Antibody Fv design against a 4'-phosphopantetheinyl transferase domain-containing protein

Target, a 4'-phosphopantetheinyl transferase domain-containing protein from Debaryomycetaceae (possibly one domain of it): MNKYGLVLGIGADILQSTRIARLLTKSPSFVSKFSKRILHPTYEYPKLEKLAQSQQVQYLSGAWCAKEAVFKTLDLPDQKQFEFKSWYRYYDSNGKPYIKNDMYKHSDEEFHLSISHDDSIVMATVLRQKIINV

Starting Fv, numbered sequentially along each chain (H: heavy, L: light; target residues unprefixed): VH: QVQLVQSGAEVKKPGASVKVSCKASGYTFADQYDHWVRQAPGQGLEWMGRIIYFLDDTKYAPRLQDRVTMTRDTSTSTVYMELSSLRSEDTAVYYCARLRLLHPESNYWGQGTTVTVSS VL: DVVMTQSPLSLPVTLGQPASISCKSSQSLLDSDGYTHLNWFQQRPGQSPRRLIYEASNRDSGVPDRFSGSGSGTDFTLKISRVEAEDVGVYYCMQNLQFPYTFGQGTRLEIK

Predicted complex (target, then binder):
């Protein structure tokens, strides 16, 4: 039995992390509501609260870019239902990042993630792939 | 591709209220915020207020804050501006404009809604 | 309220020539993070406004590079390097530093 990956889409996003840093200077209520809208409540938000502010900037910037890149890979029906907080990054034993949503209805698809940082620039690329058994 | 579509023209009597809708034909952005701007005939632009969609948080121009209400309906991806106690000087074209907090280079405008207040 | 004052209010220009519009704010538009909250809008006859410039000098997506913004503090300029027929309309500056956000009076650009 052979497995093949059919590319269904590529998405990318790029962000100046200084804009996230600016959002973090707003009121605690604003920051909390924004972060909870972006971050997965179980796997991401609790980690944010334990980070120093500079680490929070990078954490949120990476999460935003990755999820915006995922959005750009999706078909219109899934885009209309898209919620940032439903998606989360996870890593394999080598530290390679992936992204998934436990409520996503297409169990035969995988989302491969790459995130790059340079100075204040964060970029994420996502490859949406359907796994086919032949 | 986001397009903003506003509700149609309205004619109102003084003292009435008007509610103008603004809806994207596509996705609503997680970081979007929406402004309302009006333009009386032959006049310049006046900022009325804004709503931060993801927070349901509003800020209004002080001159209008007793009469204006901005709301959103997440089930239909629509934002609304309601102006009460209408006067003849409220006759204007009302525009919605959508901005993004994290992508400031992107902005979107509705086609405008003419509101005429006459006795 | 921050008062935004434009000059000139009427600007006849010959096709292909440069145009310059001035905007002055009643107080500095520079925030504590170093961003300048000055925007330029274009409104063609019968159309919705369109933002051209944000943060004093950044062009919005899809805005031709013949449009440029400059200035700091309280004094700002919109330049069009070579005026084209489609540039006819009213140009507004706007500040978004302090509520309420306020527009200048507008500058009507016409081809003479």
């Amino acid at each position: 039995m052979n497995k093949y990956g059919l590319v269904l889409g590529i998405g990318a996003d790029i962000l100046q992390s200084t804009r996230i840093a600016r959002l973090l200077t707003k009121s605690p209520s604003f920051v909390s509501k924004f972060s909870k809208r972006i971050l997965h409540p179980t796997y991401e938000y609790p980690k944010l609260e334990k980070l120093a502010q500079s680490q929070q900037v990078q954490y949120l910037s990476g999460a935003w870019c990755a999820k915006e890149a995922v959005f750009k890979t999706l078909d219109l029906p899934d885009q209309k239902q898209f919620e940032f907080k439903s998606w989360y990054r996870y890593y394999d034993s080598n530290g390679k990042p992936y992204i998934k949503n436990d409520m996503y209805k297409h169990s035969d698809e995988e989302f491969h993630l790459s995130i790059s940082h340079d100075d204040s620039i964060v970029m994420a690329t996502v490859l949406r792939q359907k796994i086919i058994n032949v | 591709q986001v397009q903003l579509v506003q509700s149609g023209a309205e004619v109102k009597k003084p003292g009435a209220s008007v509610k103008v809708s603004c809806k994207a034909s596509g996705y609503t952005f997680a970081d979007q915020y929406d402004h309302w701007v009006r333009q009386a005939p032959g006049q310049g632009l006046e900022w009325m207020g804004r709503i931060i969609y993801f927070l349901d948080d509003t800020k209004y121009a002080p001159r209008l804050q007793d009469r204006v209400t901005m709301t959103r309906d997440t089930s239909t991806s629509t934002v609304y501006m309601e102006l009460s106690s209408l006067r003849s000087e409220d006759t204007a074209v009302y525009y919605c404009a959508r901005l993004r907090l994290l992508h400031p280079e992107s902005n979107y405008w509705g086609q405008g809604t003419t509101v005429t207040v006459s006795s | 309220d921050v008062v935004m004052t434009q000059s000139p209010l009427s600007l006849p220009v010959t096709l292909g020539q440069p145009a310059s519009i001035s905007c002055k704010s009643s107080q500095s538009l520079l925030d504590s993070d170093g961003y300048t909250h000055l925007n330029w809008f274009q409104q063609r006859p019968g159309q919705s406004p369109r933002r051209l410039i944000y943060e004093a000098s950044n062009r919005d997506s899809g805005v031709p590079d013949r449009f440029s913004g400059s200035g700091s503090g309280t004094d700002f300029t919109l330049k069009i390097s070579r005026v084209e027929a489609e540039d006819v309309g009213v140009y507004y500056c706007m500040q978004n530093l302090q509520f309420p956000y306020t527009f200048g009076q507008g500058t009507r650009l016409e081809i003479k």

All structures and changes in binding were predicted by computation, and none was checked by measurement.

1. H:R100S replaced a CDR-H3 arginine that formed a salt bridge with Glu68. Predicted binding was weaker, so the starting design remained the template for further variants. Serine made no stable contact, and L:Asp33 and L:His37 lost their bonds to Arg22. Reaching Glu68 from here probably required a long, positive side chain.

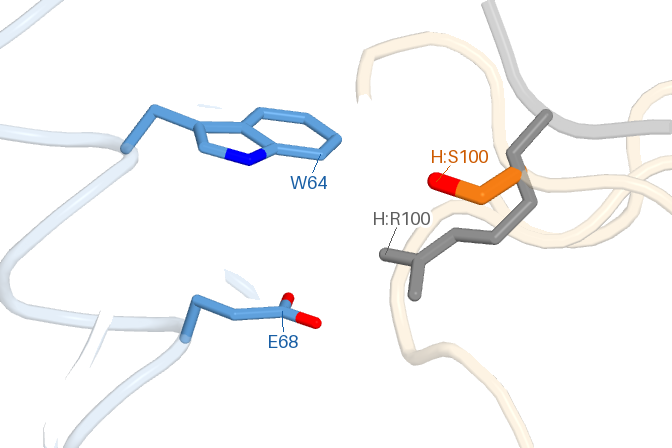
H:R100S near Trp64 and Glu68, with the old side chain gray, the new one orange and target residues blue. Each close-up shows one of several predicted models, with close polar atoms joined by dashes; the discussion ignores those that don't recur across predictions.

2. L:Y35F removed the hydroxyl from a CDR-L1 tyrosine lying against Arg22. Predicted binding was essentially unchanged, and the template was kept. Phenylalanine preserved the packing, suggesting that the hydroxyl contributed little in this template. H:His103 gained a hydrogen bond to Trp64, while L:His37 lost one to Arg22.

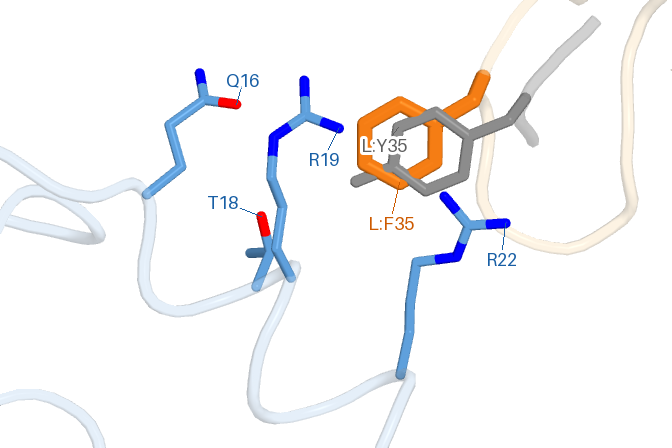
L:Y35F with Gln16, Thr18, Arg19 and Arg22.

3. H:Y27E put an acid in place of the CDR-H1 tyrosine resting on Phe71 and Phe82. The variant was predicted to bind more weakly. It could not be placed reliably on the target, so no new contacts could be assigned. A carboxylate plausibly suited this aromatic patch poorly.

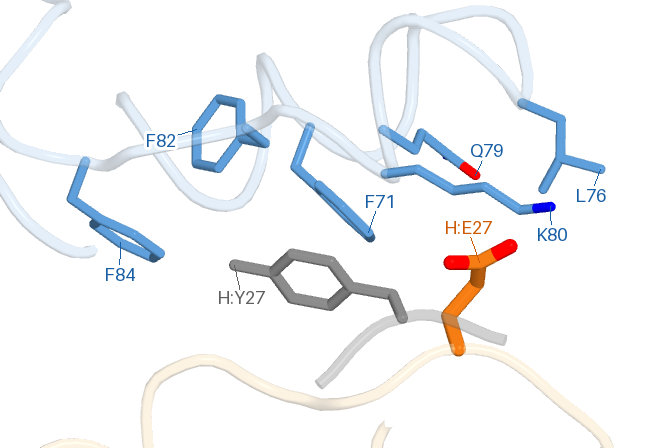
H:Y27E with Phe71, Phe82 and Phe84.

4. H:Y27R/L:H37Y changed the same tyrosine and a CDR-L1 histidine hydrogen-bonded to Arg22. Predicted binding stayed about level, and neither substitution was kept. H:Arg27 retained Phe71 contact and formed a salt bridge with Glu68, perhaps offsetting the loss of Phe82. L:Tyr37 hydrogen-bonded to Arg22 and lay against it, while L:Asp31 lost its bridge there.

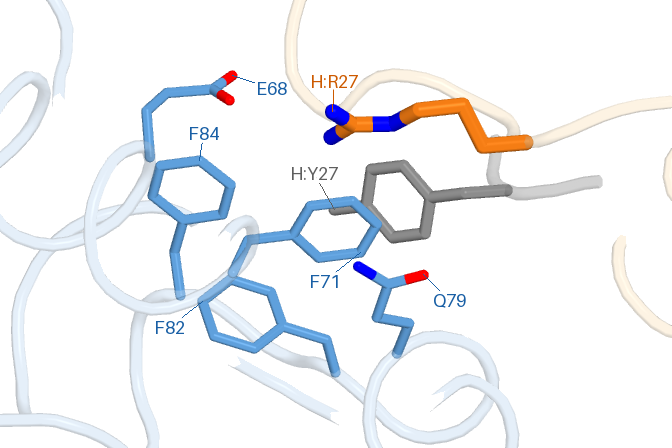
H:Y27R with Glu68, Phe71 and Phe82.

5. L:Y35T exchanged the ring against Arg22 for a small polar side chain. There was little change in predicted binding, and the template stood. Threonine only grazed Arg22, and the bonds from L:Asp31, L:Asp33 and L:His37 to that arginine disappeared. The contacts did not explain why these losses were tolerated.

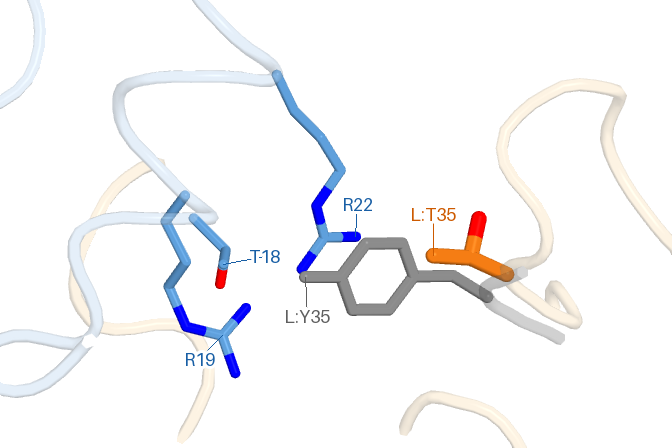
L:Y35T with Thr18, Arg19 and Arg22.

6. L:D33F/L:H37E altered two partners of Arg22, a salt-bridging aspartate and the hydrogen-bonding histidine. Predicted binding was much stronger, and this variant became the template. L:Phe33 covered Ala21, Arg22 and Thr25 on a target helix, while L:Glu37 supplied a salt bridge to Arg22. H:Phe29 gained packing against Trp64 and Phe71, and H:Tyr27 bonded to the Phe82 backbone. Relocating the charge may have freed L:33 for nonpolar packing, although neither substitution was tested alone.

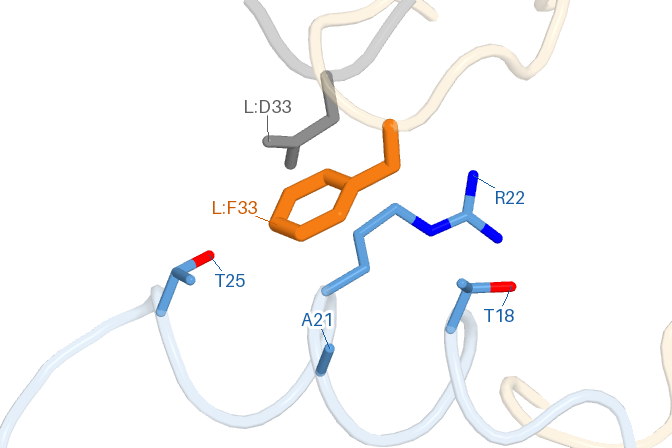
L:D33F with Ala21, Arg22 and Thr25.

7. H:Y27M/H:F54W/H:L101Q/L:E55W replaced the tyrosine on Phe71 and Phe82, a phenylalanine on Arg37, a leucine on Leu23, and a glutamate paired with Arg19 and Arg22. Much weaker binding was predicted. H:Trp54 and H:Gln101 kept their predecessors' partners, but H:Met27 held only Phe71, and L:Trp55 merely leaned on Arg19. H:Phe29 also lost its aromatic contacts. The missing salt bridges and packing could both have contributed.

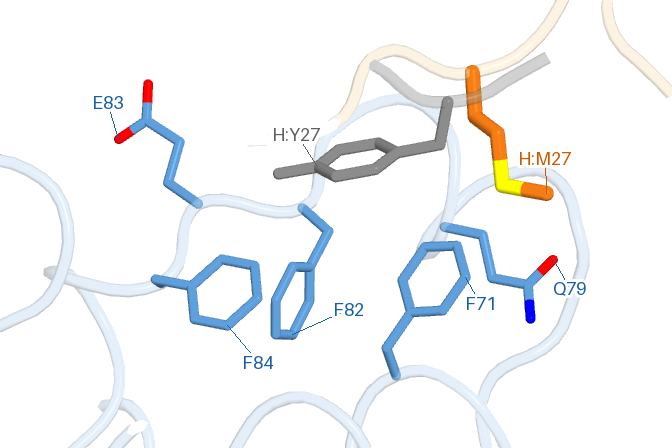
H:Y27M with Phe71, Phe82 and Phe84.

8. H:A30Y/H:H103M changed an alanine touching Phe34, Arg37 and Trp64, and a histidine hydrogen-bonded to Asp13 and Glu68. Predicted binding weakened sharply. H:Tyr30 contacted Arg37, Trp64 and Phe84, whereas H:Met103 only brushed Lys72. Losing the bonds to both acids was a likely cost, though the tyrosine's bulk may also have mattered, since H:Phe29 left Trp64.

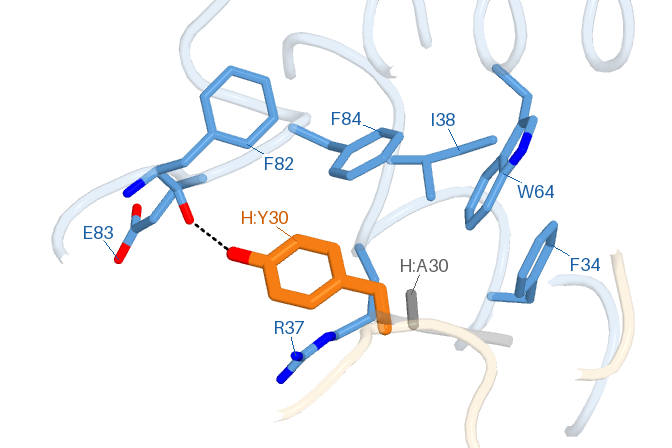
H:A30Y with Phe34, Arg37, Trp64 and Phe84.

9. H:D57L/L:F33Q replaced an aspartate with no lasting target contact and the phenylalanine on Ala21, Arg22 and Thr25. The result was weaker predicted binding. H:Leu57 reached Phe30, Lys33 and Arg37, but L:Gln33 lost Thr25, and the Fv shifted, separating H:Tyr27 from Phe82. The added packing apparently did not make up for these losses.

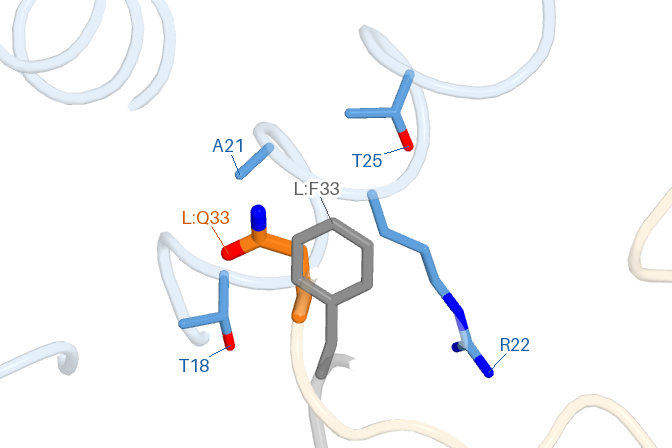
L:F33Q with Ala21, Arg22 and Thr25.

10. H:L101V shortened the CDR-H3 leucine that touched Leu23. Predicted binding was stronger, and the substitution entered the template. Valine still touched Leu23, while H:Phe29 lost Trp64 and L:Glu55 lost its bridge to Arg22, so the contacts did not account for the gain. A compact, beta-branched residue may have suited the loop's shape.

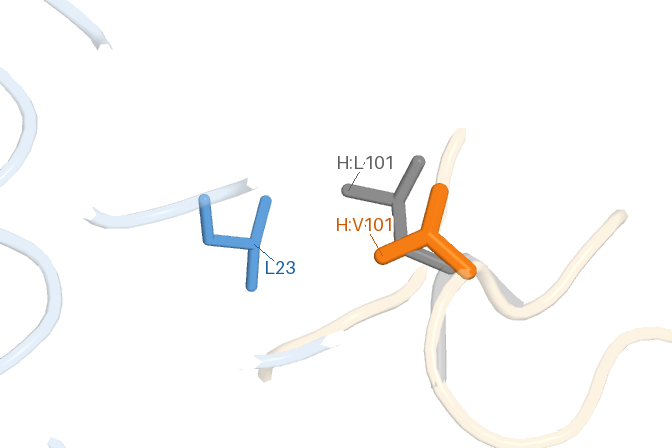
H:L101V beside Leu23.

11. H:F54E/L:Y35N removed the phenylalanine on Arg37 and a tyrosine that by now hydrogen-bonded to Gln16 and Thr18 and lay across Thr18, Arg19 and Arg22. The pair weakened predicted binding. H:Glu54 formed a salt bridge with Arg37, but L:Asn35 scarcely reached Arg22. The new charge pair seemingly could not replace what the two rings had provided.

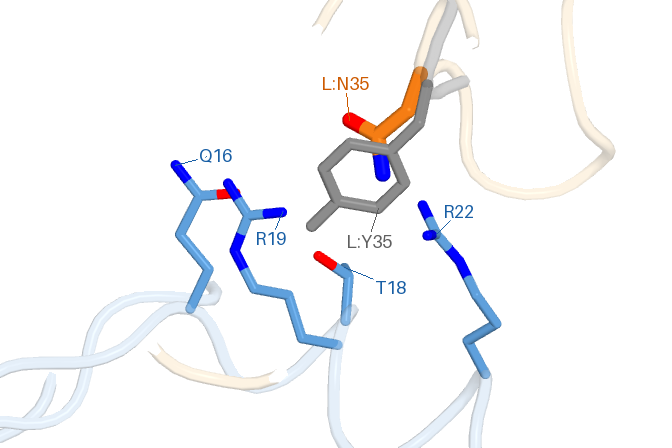
L:Y35N with Gln16, Thr18, Arg19 and Arg22.

12. H:A30P/H:I52D/L:F33Y/L:D60A changed the alanine on Trp64, an isoleucine on Phe30, the phenylalanine on Ala21, Arg22 and Thr25, and an aspartate without a stable target partner. Binding was predicted to be stronger, and all four substitutions joined the template. H:Pro30 nestled against Arg37, Ile38, Trp64 and Phe84, and L:Tyr33 kept the helix contacts. Neither H:Asp52 nor L:Ala60 engaged the target consistently. H:Asp56 gained a bridge to Lys33 and H:Leu55 reached Phe34, although H:Arg50 approached the similarly charged Lys26. Broader packing by proline was a plausible contributor, but its effect was not isolated.

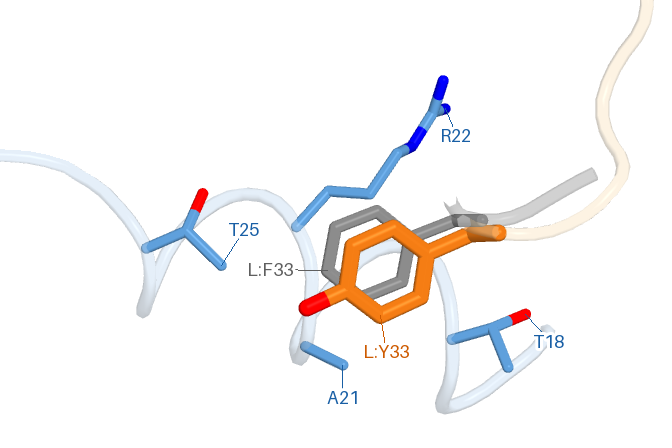
L:F33Y with Ala21, Arg22 and Thr25.

13. H:P30A/H:F54L/H:H103Y/L:E37Y replaced that proline, the phenylalanine on Arg37, the histidine bonded to Asp13 and Glu68, and the glutamate paired with Arg22. Predicted binding became weaker. H:Ala30 touched only Phe34 and Trp64, while H:Leu54 spread over Phe30, Lys33, Phe34 and Arg37. H:Tyr103 hydrogen-bonded to Asp13 and Trp64, and L:Tyr37 to Arg22. These contacts may have been outweighed by the loss of proline packing, the Glu68 hydrogen bond and salt bridges to Arg22 and Lys33.

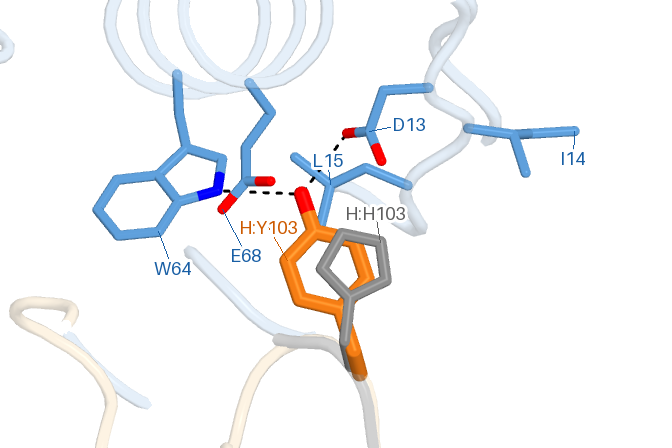
H:H103Y with Asp13, Trp64 and Glu68.

14. H:L102V trimmed a leucine seated among Arg19, Ile20, Leu23 and Trp64. This gave weaker predicted binding. Valine kept Ile20 and Trp64 and added Leu15, but no longer met Arg19 or Leu23. The salt bridges of H:Asp56 to Lys33 and H:Asp57 to Lys26 also disappeared. Leucine's length was probably needed to span this largely hydrophobic site.

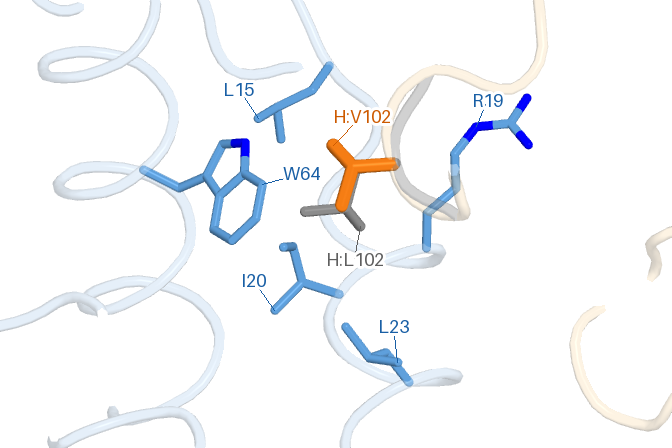
H:L102V with Leu15, Arg19, Ile20, Leu23 and Trp64.

15. H:Y27R/H:P30A exchanged the tyrosine on Phe71 and Phe82 and the proline against Arg37, Ile38, Trp64 and Phe84. Predicted binding was far weaker. H:Arg27 again engaged Glu68 and Phe71, H:Ala30 retained only Trp64, and H:Phe29 came away from Glu68, Phe71 and Phe84. Arginine had been tolerated in variant 4, so the loss may have reflected the missing proline, disruption of CDR-H1 packing acquired since then, or both.

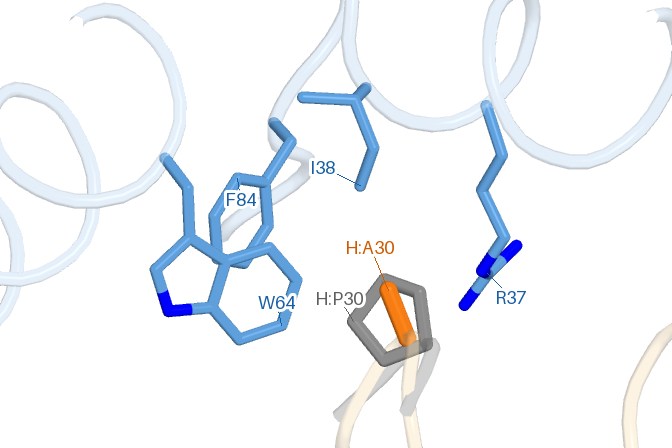
H:P30A with Arg37, Ile38, Trp64 and Phe84.

16. H:F54Q swapped the CDR-H2 ring on Arg37 for an amide. The prediction was for weaker binding. Glutamine still lay against Arg37, but H:Leu55 lost Phe34, and H:Asp56 and H:Asp57 lost their lysine partners. The ring may have helped position the neighbouring loop residues.

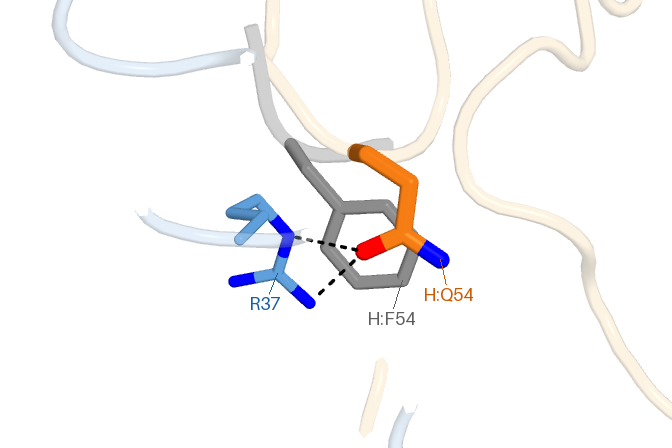
H:F54Q beside Arg37.

17. H:H103W enlarged the histidine that hydrogen-bonded to Asp13 and Glu68. Predicted binding was much weaker. Tryptophan found no stable contact, and the CDR-H2 bridges to Lys26 and Lys33 were lost. The indole was probably too large, and lacked the histidine's arrangement of nitrogens for engaging both acids.

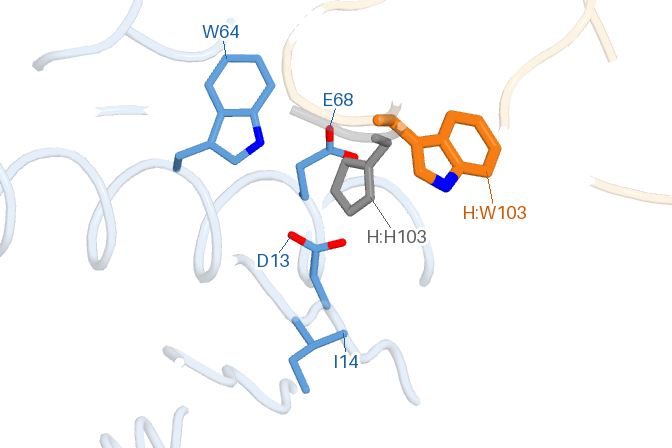
H:H103W with Asp13, Ile14, Trp64 and Glu68.

Variant 12 was the best overall, with a confidently modelled interface and much stronger predicted binding than the starting design. It carried H:A30P/H:I52D/H:L101V/L:D33Y/L:H37E/L:D60A.

Final sequence: VH: QVQLVQSGAEVKKPGASVKVSCKASGYTFPDQYDHWVRQAPGQGLEWMGRIDYFLDDTKYAPRLQDRVTMTRDTSTSTVYMELSSLRSEDTAVYYCARLRVLHPESNYWGQGTTVTVSS VL: DVVMTQSPLSLPVTLGQPASISCKSSQSLLDSYGYTELNWFQQRPGQSPRRLIYEASNRASGVPDRFSGSGSGTDFTLKISRVEAEDVGVYYCMQNLQFPYTFGQGTRLEIK

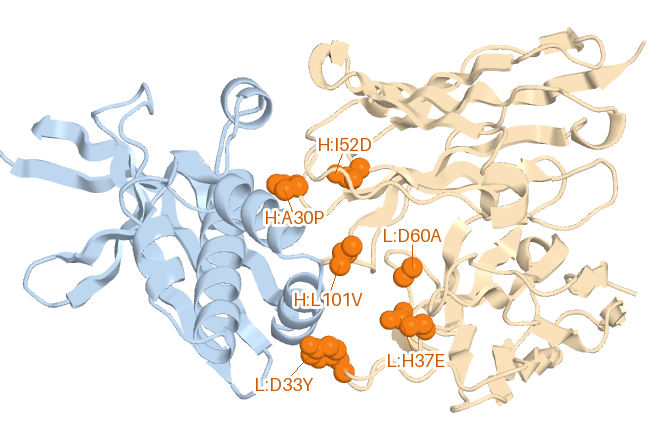
The final complex, with the target pale blue, the binder pale orange and side chains that differ from the start as orange spheres.

In CDR-H3, the predictions favored arginine at H:100 for Glu68, histidine at H:103 for Asp13 and Glu68, valine at H:101 against Leu23, and the longer leucine at H:102 between that helix and Trp64. In CDR-H2 they favored phenylalanine at H:54 on Arg37. Single substitutions supported each of these choices.

With less direct support, they favored H:Tyr27, H:Phe29 and H:Pro30 over the patch formed by Trp64, Phe71, Phe82 and Phe84, and acids at H:56 and H:57 facing Lys33 and Lys26. The preferred light chain combined an aromatic ring at L:33 with acids at L:37 and L:55 for Arg22 and Arg19. L:Tyr35 was replaceable early on but may have mattered more once it bonded to Gln16 and Thr18.

The predictions argued against shortening H:100 or H:102, replacing H:His103 with larger or nonpolar residues, placing an acid at H:27, or making H:54 polar. They also suggested that new contacts were seldom worth having at the expense of established packing and polar bonds.